# Shaping a minibinder for a cofactor biosynthesis protein

An arginine, long and positively charged, stands on a helix of the target, a dinitrogenase iron-molybdenum cofactor biosynthesis protein. Nearby lie several phenylalanines and a loop containing serine and glycine. A helical binder of 78 residues faces this site. All structures and outcomes here are computed, with nothing measured in a lab.

Target sequence: MKKIAVSVDTDEGLKSPVSQHFGRCPYYVVVEVEADKIVANTVHKNPYAGSHQSGVMPEFIRSLGADVIISGGMGPRAIGFFQQLGIEPQTGVTGTVEEVVRRYIAGEAGGASPCGHSR

Starting binder: SEAERLKEKYLKLFEEFKKLVKEGENIDEVELYRLMFEQIDILDRIEKLEGKDKEFEDKFQEMMSIFKEYLEKKKKQQ

Predicted complex (target, then binder):
């Protein structure tokens, strides 16, 4: 079983669009994948998005027992941090949670890069 | 300005981070990761507003070095 955390703009679960803002997105979706199938997802509010503080909440950090973190935008500092924690960062993607997770599953043999589209 | 406010907040978080790691025994890892993530986010925002700032980049690199040492100590104790 693999857990994938995705930064998102809405609380619509698998239908939520992936956010371009890793640390200040309003929500995160944690997706559980078994045997190349999505078997569960949970939506988590980012309390820092709606208040006055930036960053991520402690409960989100604990729930990052995730194997993979996906966002449309993620700076090199955040990438380095996740790599030190052993969490695979995936950035530069667009679409809904379901779309990006399915692409990740389909491209898993292709490594950590986004779809890798040069055209 | 927003950039000055962010810089003041970054410095406070940096000092809180160092104090937390210094305590040593039963570091609250949830709080440790929160302080680090907030610093990362704030520094990215400062750079979007004013571009790269060497003083703050040096502080960030110091934080990452301290964190790396923490992780190495944790491995040896296990």
């Amino acid at each position: 079983m693999k857990k994938i955390a995705v930064s998102v703009d809405t609380d619509e679960g698998l239908k939520s669009p992936v956010s371009q803002h890793f640390g200040r997105c309003p929500y995160y979706v944690v997706v559980e994948v078994e045997a190349d199938k999505i078997v569960a997802n949970t939506v988590h509010k980012n309390p820092y998005a709606g208040s006055h503080q930036s960053g991520v909440m402690p409960e989100f950090i604990r729930s990052l027992g995730a194997d993979v973190i996906i966002s449309g935008g993620m700076g090199p500092r955040a990438i380095g941090f996740f790599q030190q924690l052993g969490i695979e960062p995936q950035t530069g993607v667009t679409g809904t949670v379901e779309e990006v997770v399915r692409r990740y599953i389909a491209g898993e043999a292709g490594g950590a890069s986004p779809c890798g589209h040069s055209r | 300005s927003e950039a000055e406010r962010l810089k003041e907040k970054y410095l406070k978080l940096f000092e809180e981070f160092k104090k937390l790691v210094k305590e040593g025994e039963n570091i609250d890892e949830v709080e440790l990761y929160r302080l680090m993530f907030e610093q990362i986010d704030i520094l990215d925002r400062i750079e979007k507003l004013e571009g790269k700032d060497k003083e703050f980049e040096d502080k960030f690199q110091e934080m990452m070095s301290i964190f790396k040492e923490y992780l190495e100590k944790k491995k040896k104790q296990q």

Each variant is built on and compared with the template, the best design so far. Changes are always in the binder, and residues belong to the binder unless marked as the target's.

## Phenylalanine 37 to tryptophan, leucine 43 to phenylalanine, glutamate 47 to glutamine

On helix 2, Phe37 nestles against target Phe22, Leu64, Phe81 and Phe82. Leu43 touches target Arg77, with which Glu47 forms a salt bridge. What follows from two larger side chains and one less charge?

Result: The variant is predicted to bind far worse, with no reliable pose. Crowding or the missing charge could be responsible.

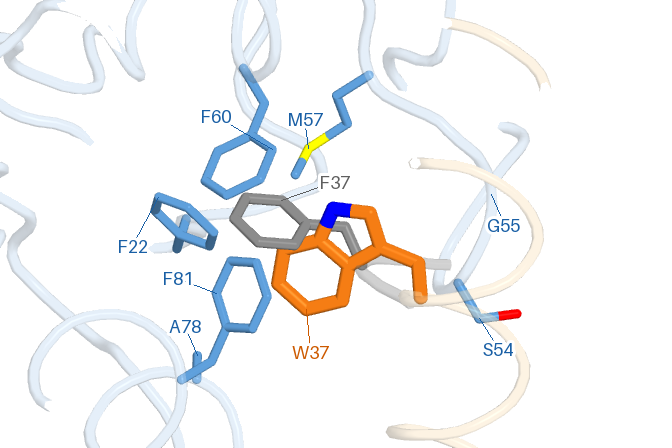
Phenylalanine 37 to tryptophan near target Phe22, Ala78 and Phe81, with the old side chain gray, the new one orange and target residues blue. Dashes in these pictures mark polar contacts in a single prediction; only those that persist from model to model count as bonds in the text.

## Lysine 9 to leucine, leucine 43 to isoleucine, phenylalanine 60 to methionine

Lys9, on helix 1, grazes target His52. Leu43 and helix 3's Phe60 both rest against target Arg77. How do these hydrophobic replacements fare?

Result: Predicted binding is worse, and the binder's placement is uncertain. A flat ring may support the arginine better than flexible methionine, though no change is tested alone.

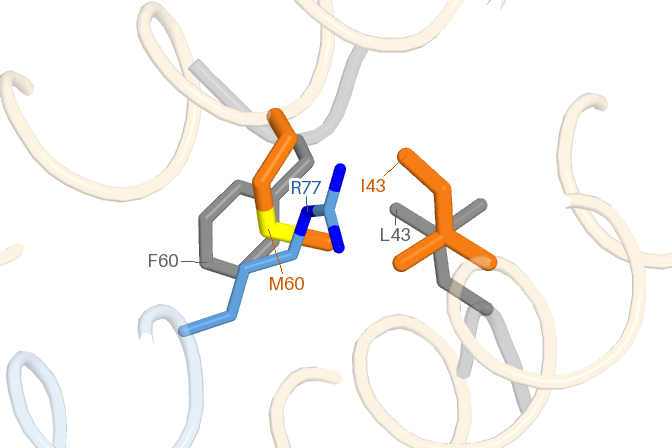
Leucine 43 to isoleucine and phenylalanine 60 to methionine beside target Arg77.

## Arginine 34 to phenylalanine, leucine 43 to valine, phenylalanine 67 to leucine

Arg34 lies against target Tyr48, Leu43 against target Arg77, and Phe67 against target Phe81 and Leu85. What happens when one side chain turns aromatic and two shrink?

Result: Predicted binding is about the same, so the template stays. Phe34 meets target Val56 and Ile61, Val43 still reaches the arginine, and Leu67 and Leu71 touch target Gln84. The new contacts may simply offset the old.

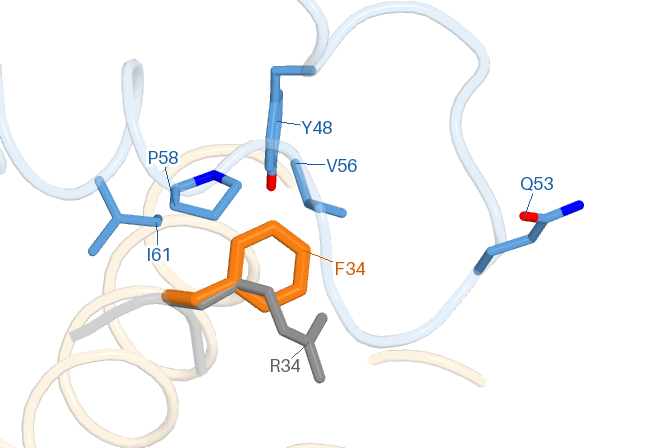
Arginine 34 to phenylalanine near target Tyr48, Val56 and Ile61.

## Methionine 36 to glycine, isoleucine 40 to valine, aspartate 58 to alanine

Met36 leans on target Phe81, and Ile40 on target Arg77, Ala78 and Phe81. Asp58, on helix 3, has no lasting target contact. What does trimming all three do?

Result: This variant is predicted to bind better and becomes the template. Gly36 only brushes the phenylalanine, Val40 keeps all three partners, and Ala58 stays clear. Val30, Tyr33 and Phe37 gain contacts with target Glu59, Arg62 and Ala78, respectively. Less bulk may let helix 2 settle more snugly, but the credit belongs to the set.

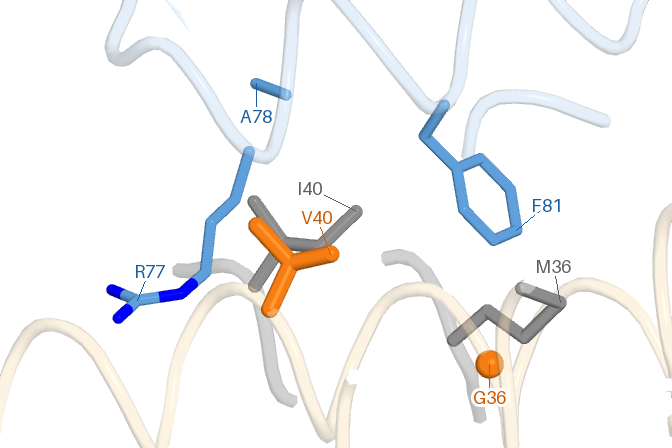
Isoleucine 40 to valine and methionine 36 to glycine facing target Arg77, Ala78 and Phe81.

## Tyrosine 33 to leucine, glutamate 38 to glutamine, lysine 76 to alanine

Tyr33 now touches target Glu59, Arg62 and Leu85. Glu38 skims target Gln53, and Lys76 has no regular partner. How does removing a ring and two charges play out?

Result: The design is predicted to bind better, and all three changes are kept. Leu33 contacts target Glu59, Phe81 and Leu85, Gln38 hydrogen-bonds to the backbone of target Ser54, and Ala76 remains apart. Glu29 gains a salt bridge with target Arg62, while Arg45 no longer sits near the like-charged target Arg24. Glutamine's amide can donate a hydrogen bond, which plausibly contributes.

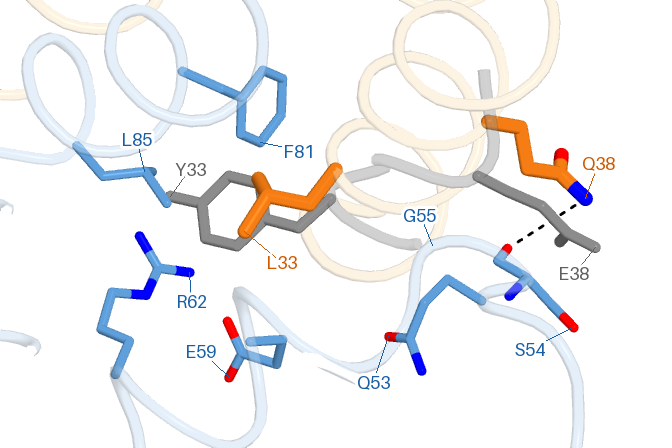
Tyrosine 33 to leucine and glutamate 38 to glutamine near target Ser54, Glu59, Phe81 and Leu85.

## Arginine 34 to proline, glutamate 47 to aspartate, methionine 64 to glycine

Arg34 touches target Gly55 and Val56, and Glu47 pairs with target Arg77. Met64 covers target Gly80, Phe81 and Gln84, making a backbone hydrogen bond with the last. What is the effect of proline, glycine and a shorter acid?

Result: Modelled binding is much worse, and no dependable pose emerges. Proline and glycine can both destabilize helices, and losing methionine probably removes useful packing.

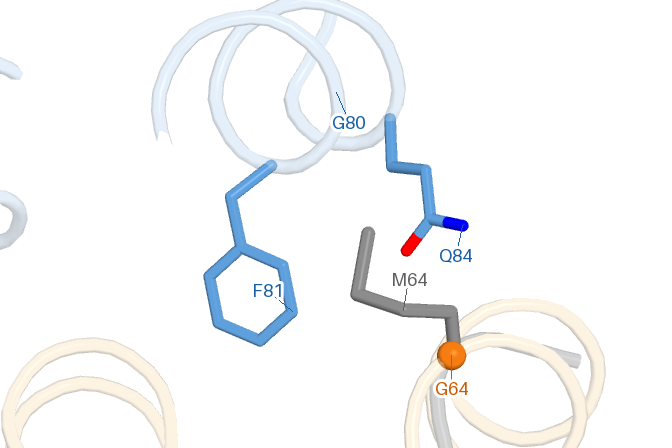
Methionine 64 to glycine opposite target Gly80, Phe81 and Gln84.

## Valine 30 to arginine, phenylalanine 60 to glycine, lysine 68 to aspartate

Val30 meets target Glu59, Phe60 lies against target Arg77, and Lys68 makes a backbone hydrogen bond with target Gln84. How does this exchange of bulk and charge turn out?

Result: It is predicted to bind far worse. Arg30 forms a salt bridge with the glutamate, and Asp44 gains contacts with target Gly75 and Arg77. However, Gly60 loses touch with the target, Asp68 barely reaches the glutamine, and Met64 and Val40 shed contacts. Helix 3's loosened grip may outweigh the gains.

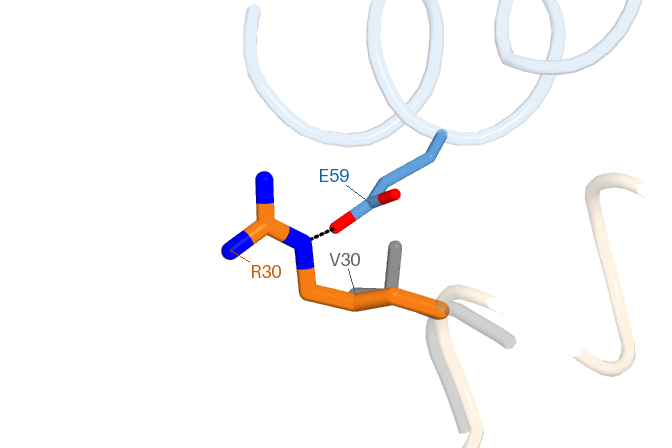
Valine 30 to arginine beside target Glu59.

## Aspartate 41 to glutamate

Asp41, on helix 2, makes only glancing contact with target His52. What difference does one more methylene group make?

Result: The variant is predicted to bind far better and takes over as template. Glu41 hydrogen-bonds to the backbone of target Gly55. Gln38 gains a hydrogen bond to target Ser54, and Leu33 trades target Phe81 for Pro58, while Arg34 and Phe37 lose target Val56 and Met57, respectively. Since the charge is unchanged, longer reach to the loop is the likely explanation.

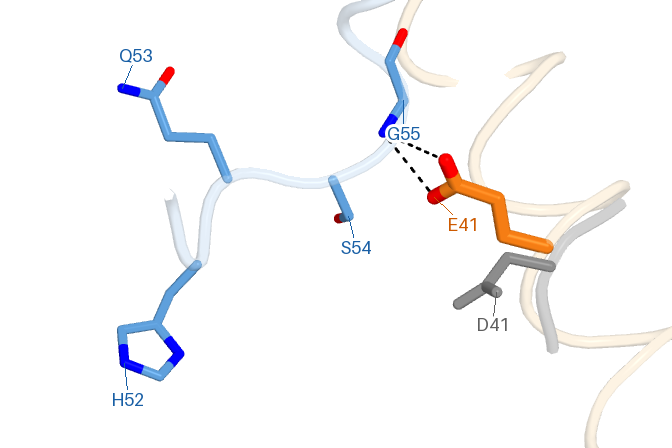
Aspartate 41 to glutamate along target His52, Gln53, Ser54 and Gly55.

## Leucine 43 to arginine

Leu43 offers target Arg77 a nonpolar surface. How does a longer, charged side chain compare?

Result: Predicted binding becomes far worse. Arg43 still packs there but brings two positive charges together. Despite some new packing elsewhere, Gln38 loses target Ser54 and Leu33 loses target Pro58. Repulsion probably shifts the helix.

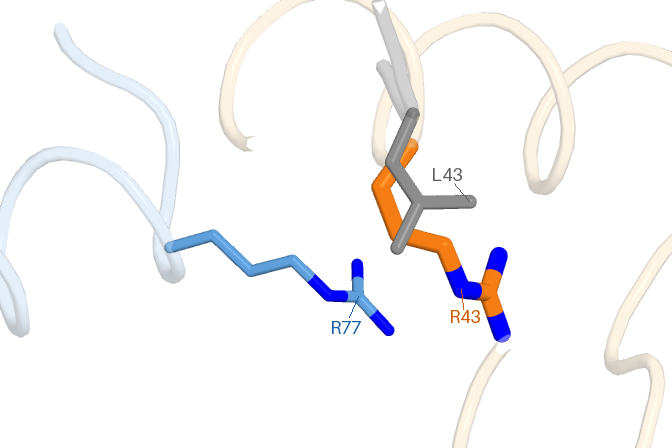
Leucine 43 to arginine next to target Arg77.

## Arginine 34 to proline, aspartate 44 to lysine, phenylalanine 60 to aspartate

Arg34 touches target Gly55. Asp44 forms a salt bridge with target Arg77, which Phe60 also flanks. What comes of rearranging these charges and introducing proline?

Result: The binder is predicted to bind much worse and has no trustworthy placement. Lysine could repel the arginine, proline could distort helix 2, and the ring is gone; their effects cannot be separated.

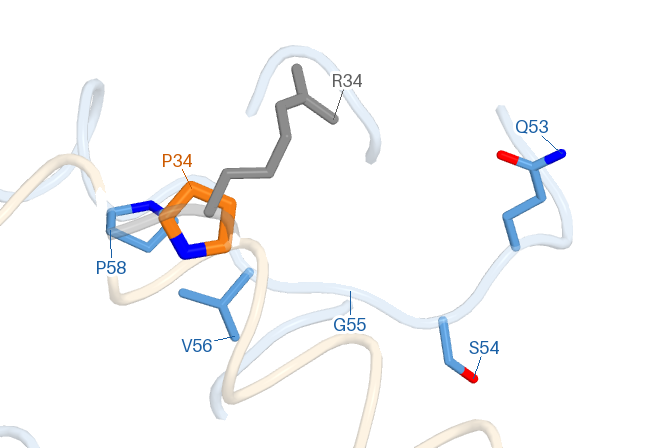
Arginine 34 to proline near target Ser54, Gly55 and Val56.

## Glutamate 57 to arginine

From helix 3, Glu57 forms another salt bridge with target Arg77. What does reversing its charge do?

Result: This change is predicted to make binding worse. Arg57 sits near the target's arginine, and Gl38's hold on target Ser54 disappears. Attraction has apparently become repulsion, with effects across the interface.

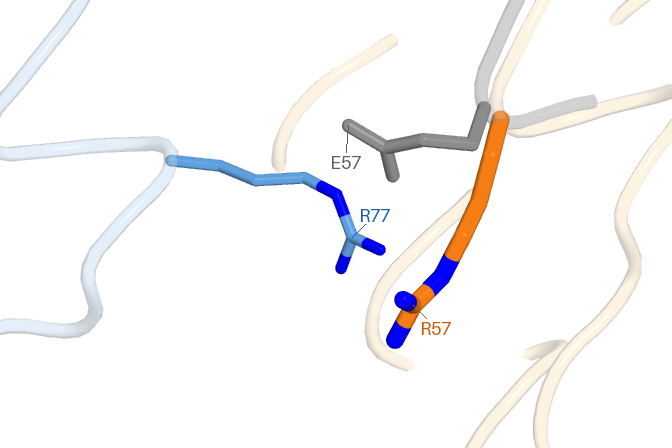
Glutamate 57 to arginine near target Arg77.

## Leucine 33 to lysine, glycine 36 to leucine, valine 40 to isoleucine

Leu33 contacts target Pro58, Glu59 and Leu85. Gly36 scarcely meets target Phe81, while Val40 fits against target Arg77, Ala78 and Phe81. How does this face respond to added charge and bulk?

Result: The variant is expected to bind far worse, with no clear pose. Lysine may suit its partly hydrophobic surroundings poorly, and the larger side chains may undo the earlier close fit.

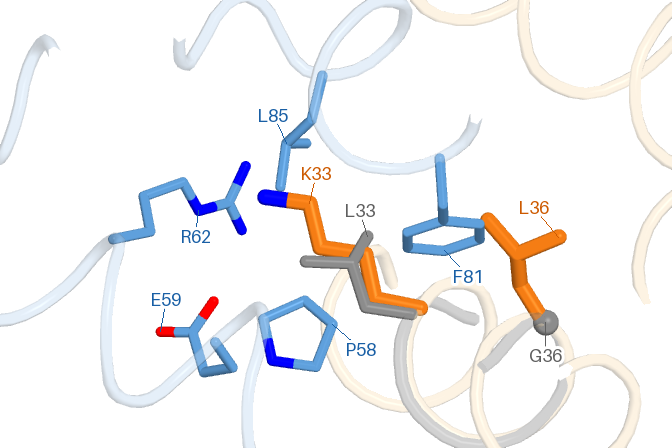
Leucine 33 to lysine and glycine 36 to leucine, overlaid on the template's pose near target Pro58, Glu59, Phe81 and Leu85.

## Valine 40 to leucine, glutamate 41 to leucine, leucine 43 to phenylalanine

Val40 touches target Arg77, Ala78 and Phe81, Glu41 bonds to target Gly55, and Leu43 flanks the arginine. What does a more hydrophobic helix 2 bring?

Result: It is predicted to bind far worse, and its position is unresolved. Leucine's side chain cannot replace glutamate's hydrogen bond, and the other changes may crowd the site.

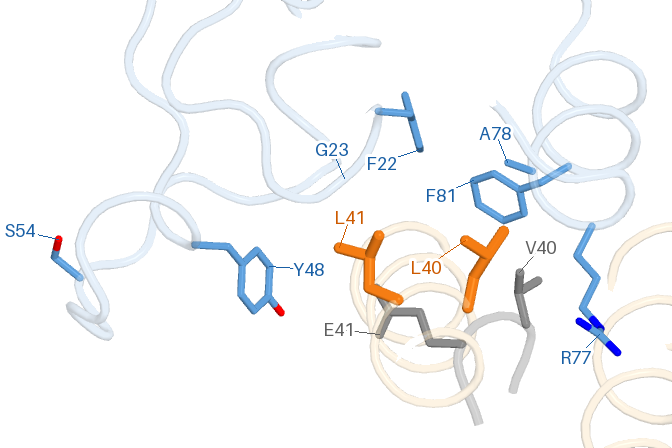
Valine 40 to leucine and glutamate 41 to leucine near target Phe22, Ser54, Arg77 and Phe81.

## Glutamate 41 to alanine, leucine 43 to lysine, phenylalanine 60 to tyrosine

Glu41 reaches the backbone of target Gly55, while Leu43 and Phe60 border target Arg77. What happens when the first shrinks and the others become more polar?

Result: Binding is predicted to be much worse, without a credible pose. Losing the hydrogen bond and adding positive charge both echo earlier results; tyrosine's own effect is unknown.

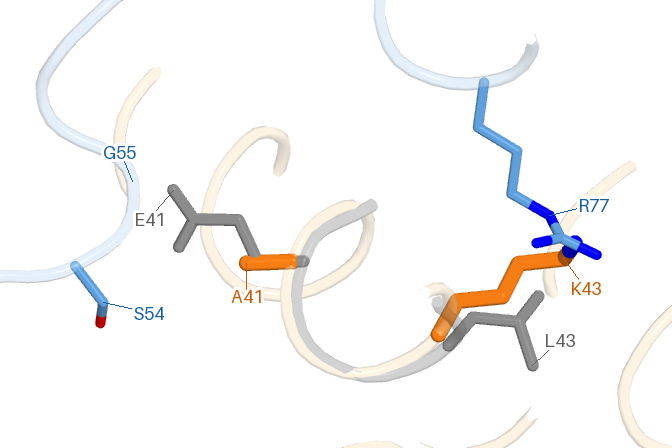
Glutamate 41 to alanine and leucine 43 to lysine, overlaid on the template's pose near target Ser54, Gly55 and Arg77.

## Glycine 36 to isoleucine, glutamate 41 to serine, aspartate 44 to glutamate

Gly36 lies just within reach of target Phe81, Glu41 bonds to target Gly55, and Asp44 pairs with target Arg77. How does altering these side-chain lengths affect the fit?

Result: This design is predicted to bind far worse. Ile36 packs against the phenylalanine, and Glu44 swaps the salt bridge for packing and hydrogen bonds to the backbone of target Arg77 and Ala78. Ser41 only grazes target Ser54, to which Gln38 loses its hydrogen bond. The gains seemingly cannot repay release of the loop.

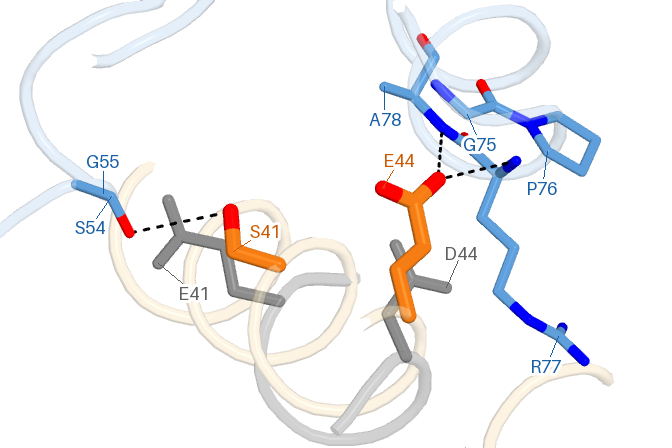
Aspartate 44 to glutamate and glutamate 41 to serine near target Ser54, Gly55, Arg77 and Ala78.

## Arginine 34 to serine, glutamine 38 to serine, phenylalanine 60 to aspartate

Arg34 touches target Gly55, Gln38 hydrogen-bonds to target Ser54, and Phe60 rests on target Arg77. How do three small polar replacements perform?

Result: Far worse binding is predicted. Ser34 keeps its contact, but Ser38 hardly reaches the loop and Glu41 loses its hydrogen bond. Asp60 gains a salt bridge with the arginine as Asp44 loses one, and Glu29 approaches the like-charged target Glu59. A weaker hold on the loop may again matter.

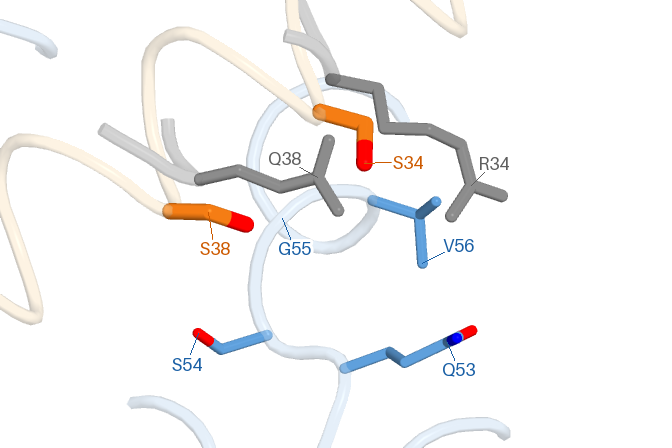
Arginine 34 to serine and glutamine 38 to serine along target Gln53, Ser54, Gly55 and Val56.

## The best design

The best design is the variant that introduces Glu41, also carrying Leu33, Gly36, Gln38, Val40, Ala58 and Ala76. It is predicted to bind far better than the start, with a confidently modelled interface.

Final binder: SEAERLKEKYLKLFEEFKKLVKEGENIDEVELLRLGFQQVEILDRIEKLEGKDKEFEAKFQEMMSIFKEYLEKKKAQQ

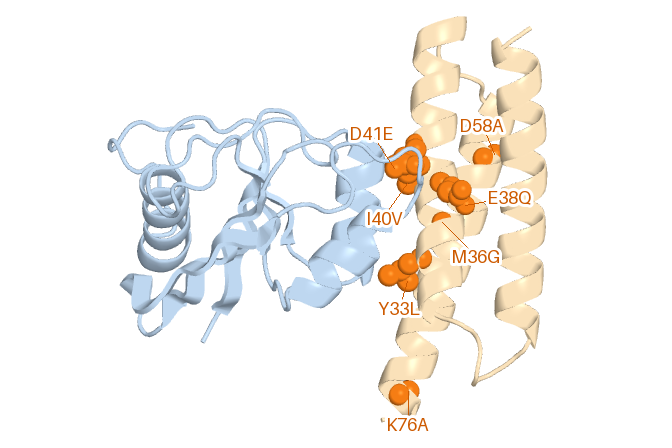
The whole final complex, with the target pale blue, the binder pale orange and side chains that differ from the start as orange spheres.

## What this target wants

Around target Arg77, the predictions favor acids at binder positions 44, 47 and 57, with nonpolar support from Leu43 and Phe60. Valine at 43 is tolerated in one combination. Every variant replacing Phe60 fares worse, although always alongside other changes.

At the target's Ser54–Gly55 loop, they favor polar side chains long enough to hydrogen-bond: Gln38 and especially Glu41. Around target Phe81, they favor Phe37, Met64 and Phe67, with small neighbors at 36 and 40. Leu33 covers target Pro58 and Leu85, and Glu29 pairs with target Arg62.

They argue against positive charge at 43 or 57 and, less directly, against extra bulk at 36 and 40, proline at 34, and short side chains at 38 and 41. A new salt bridge is no guarantee of better predicted binding when other contacts are lost.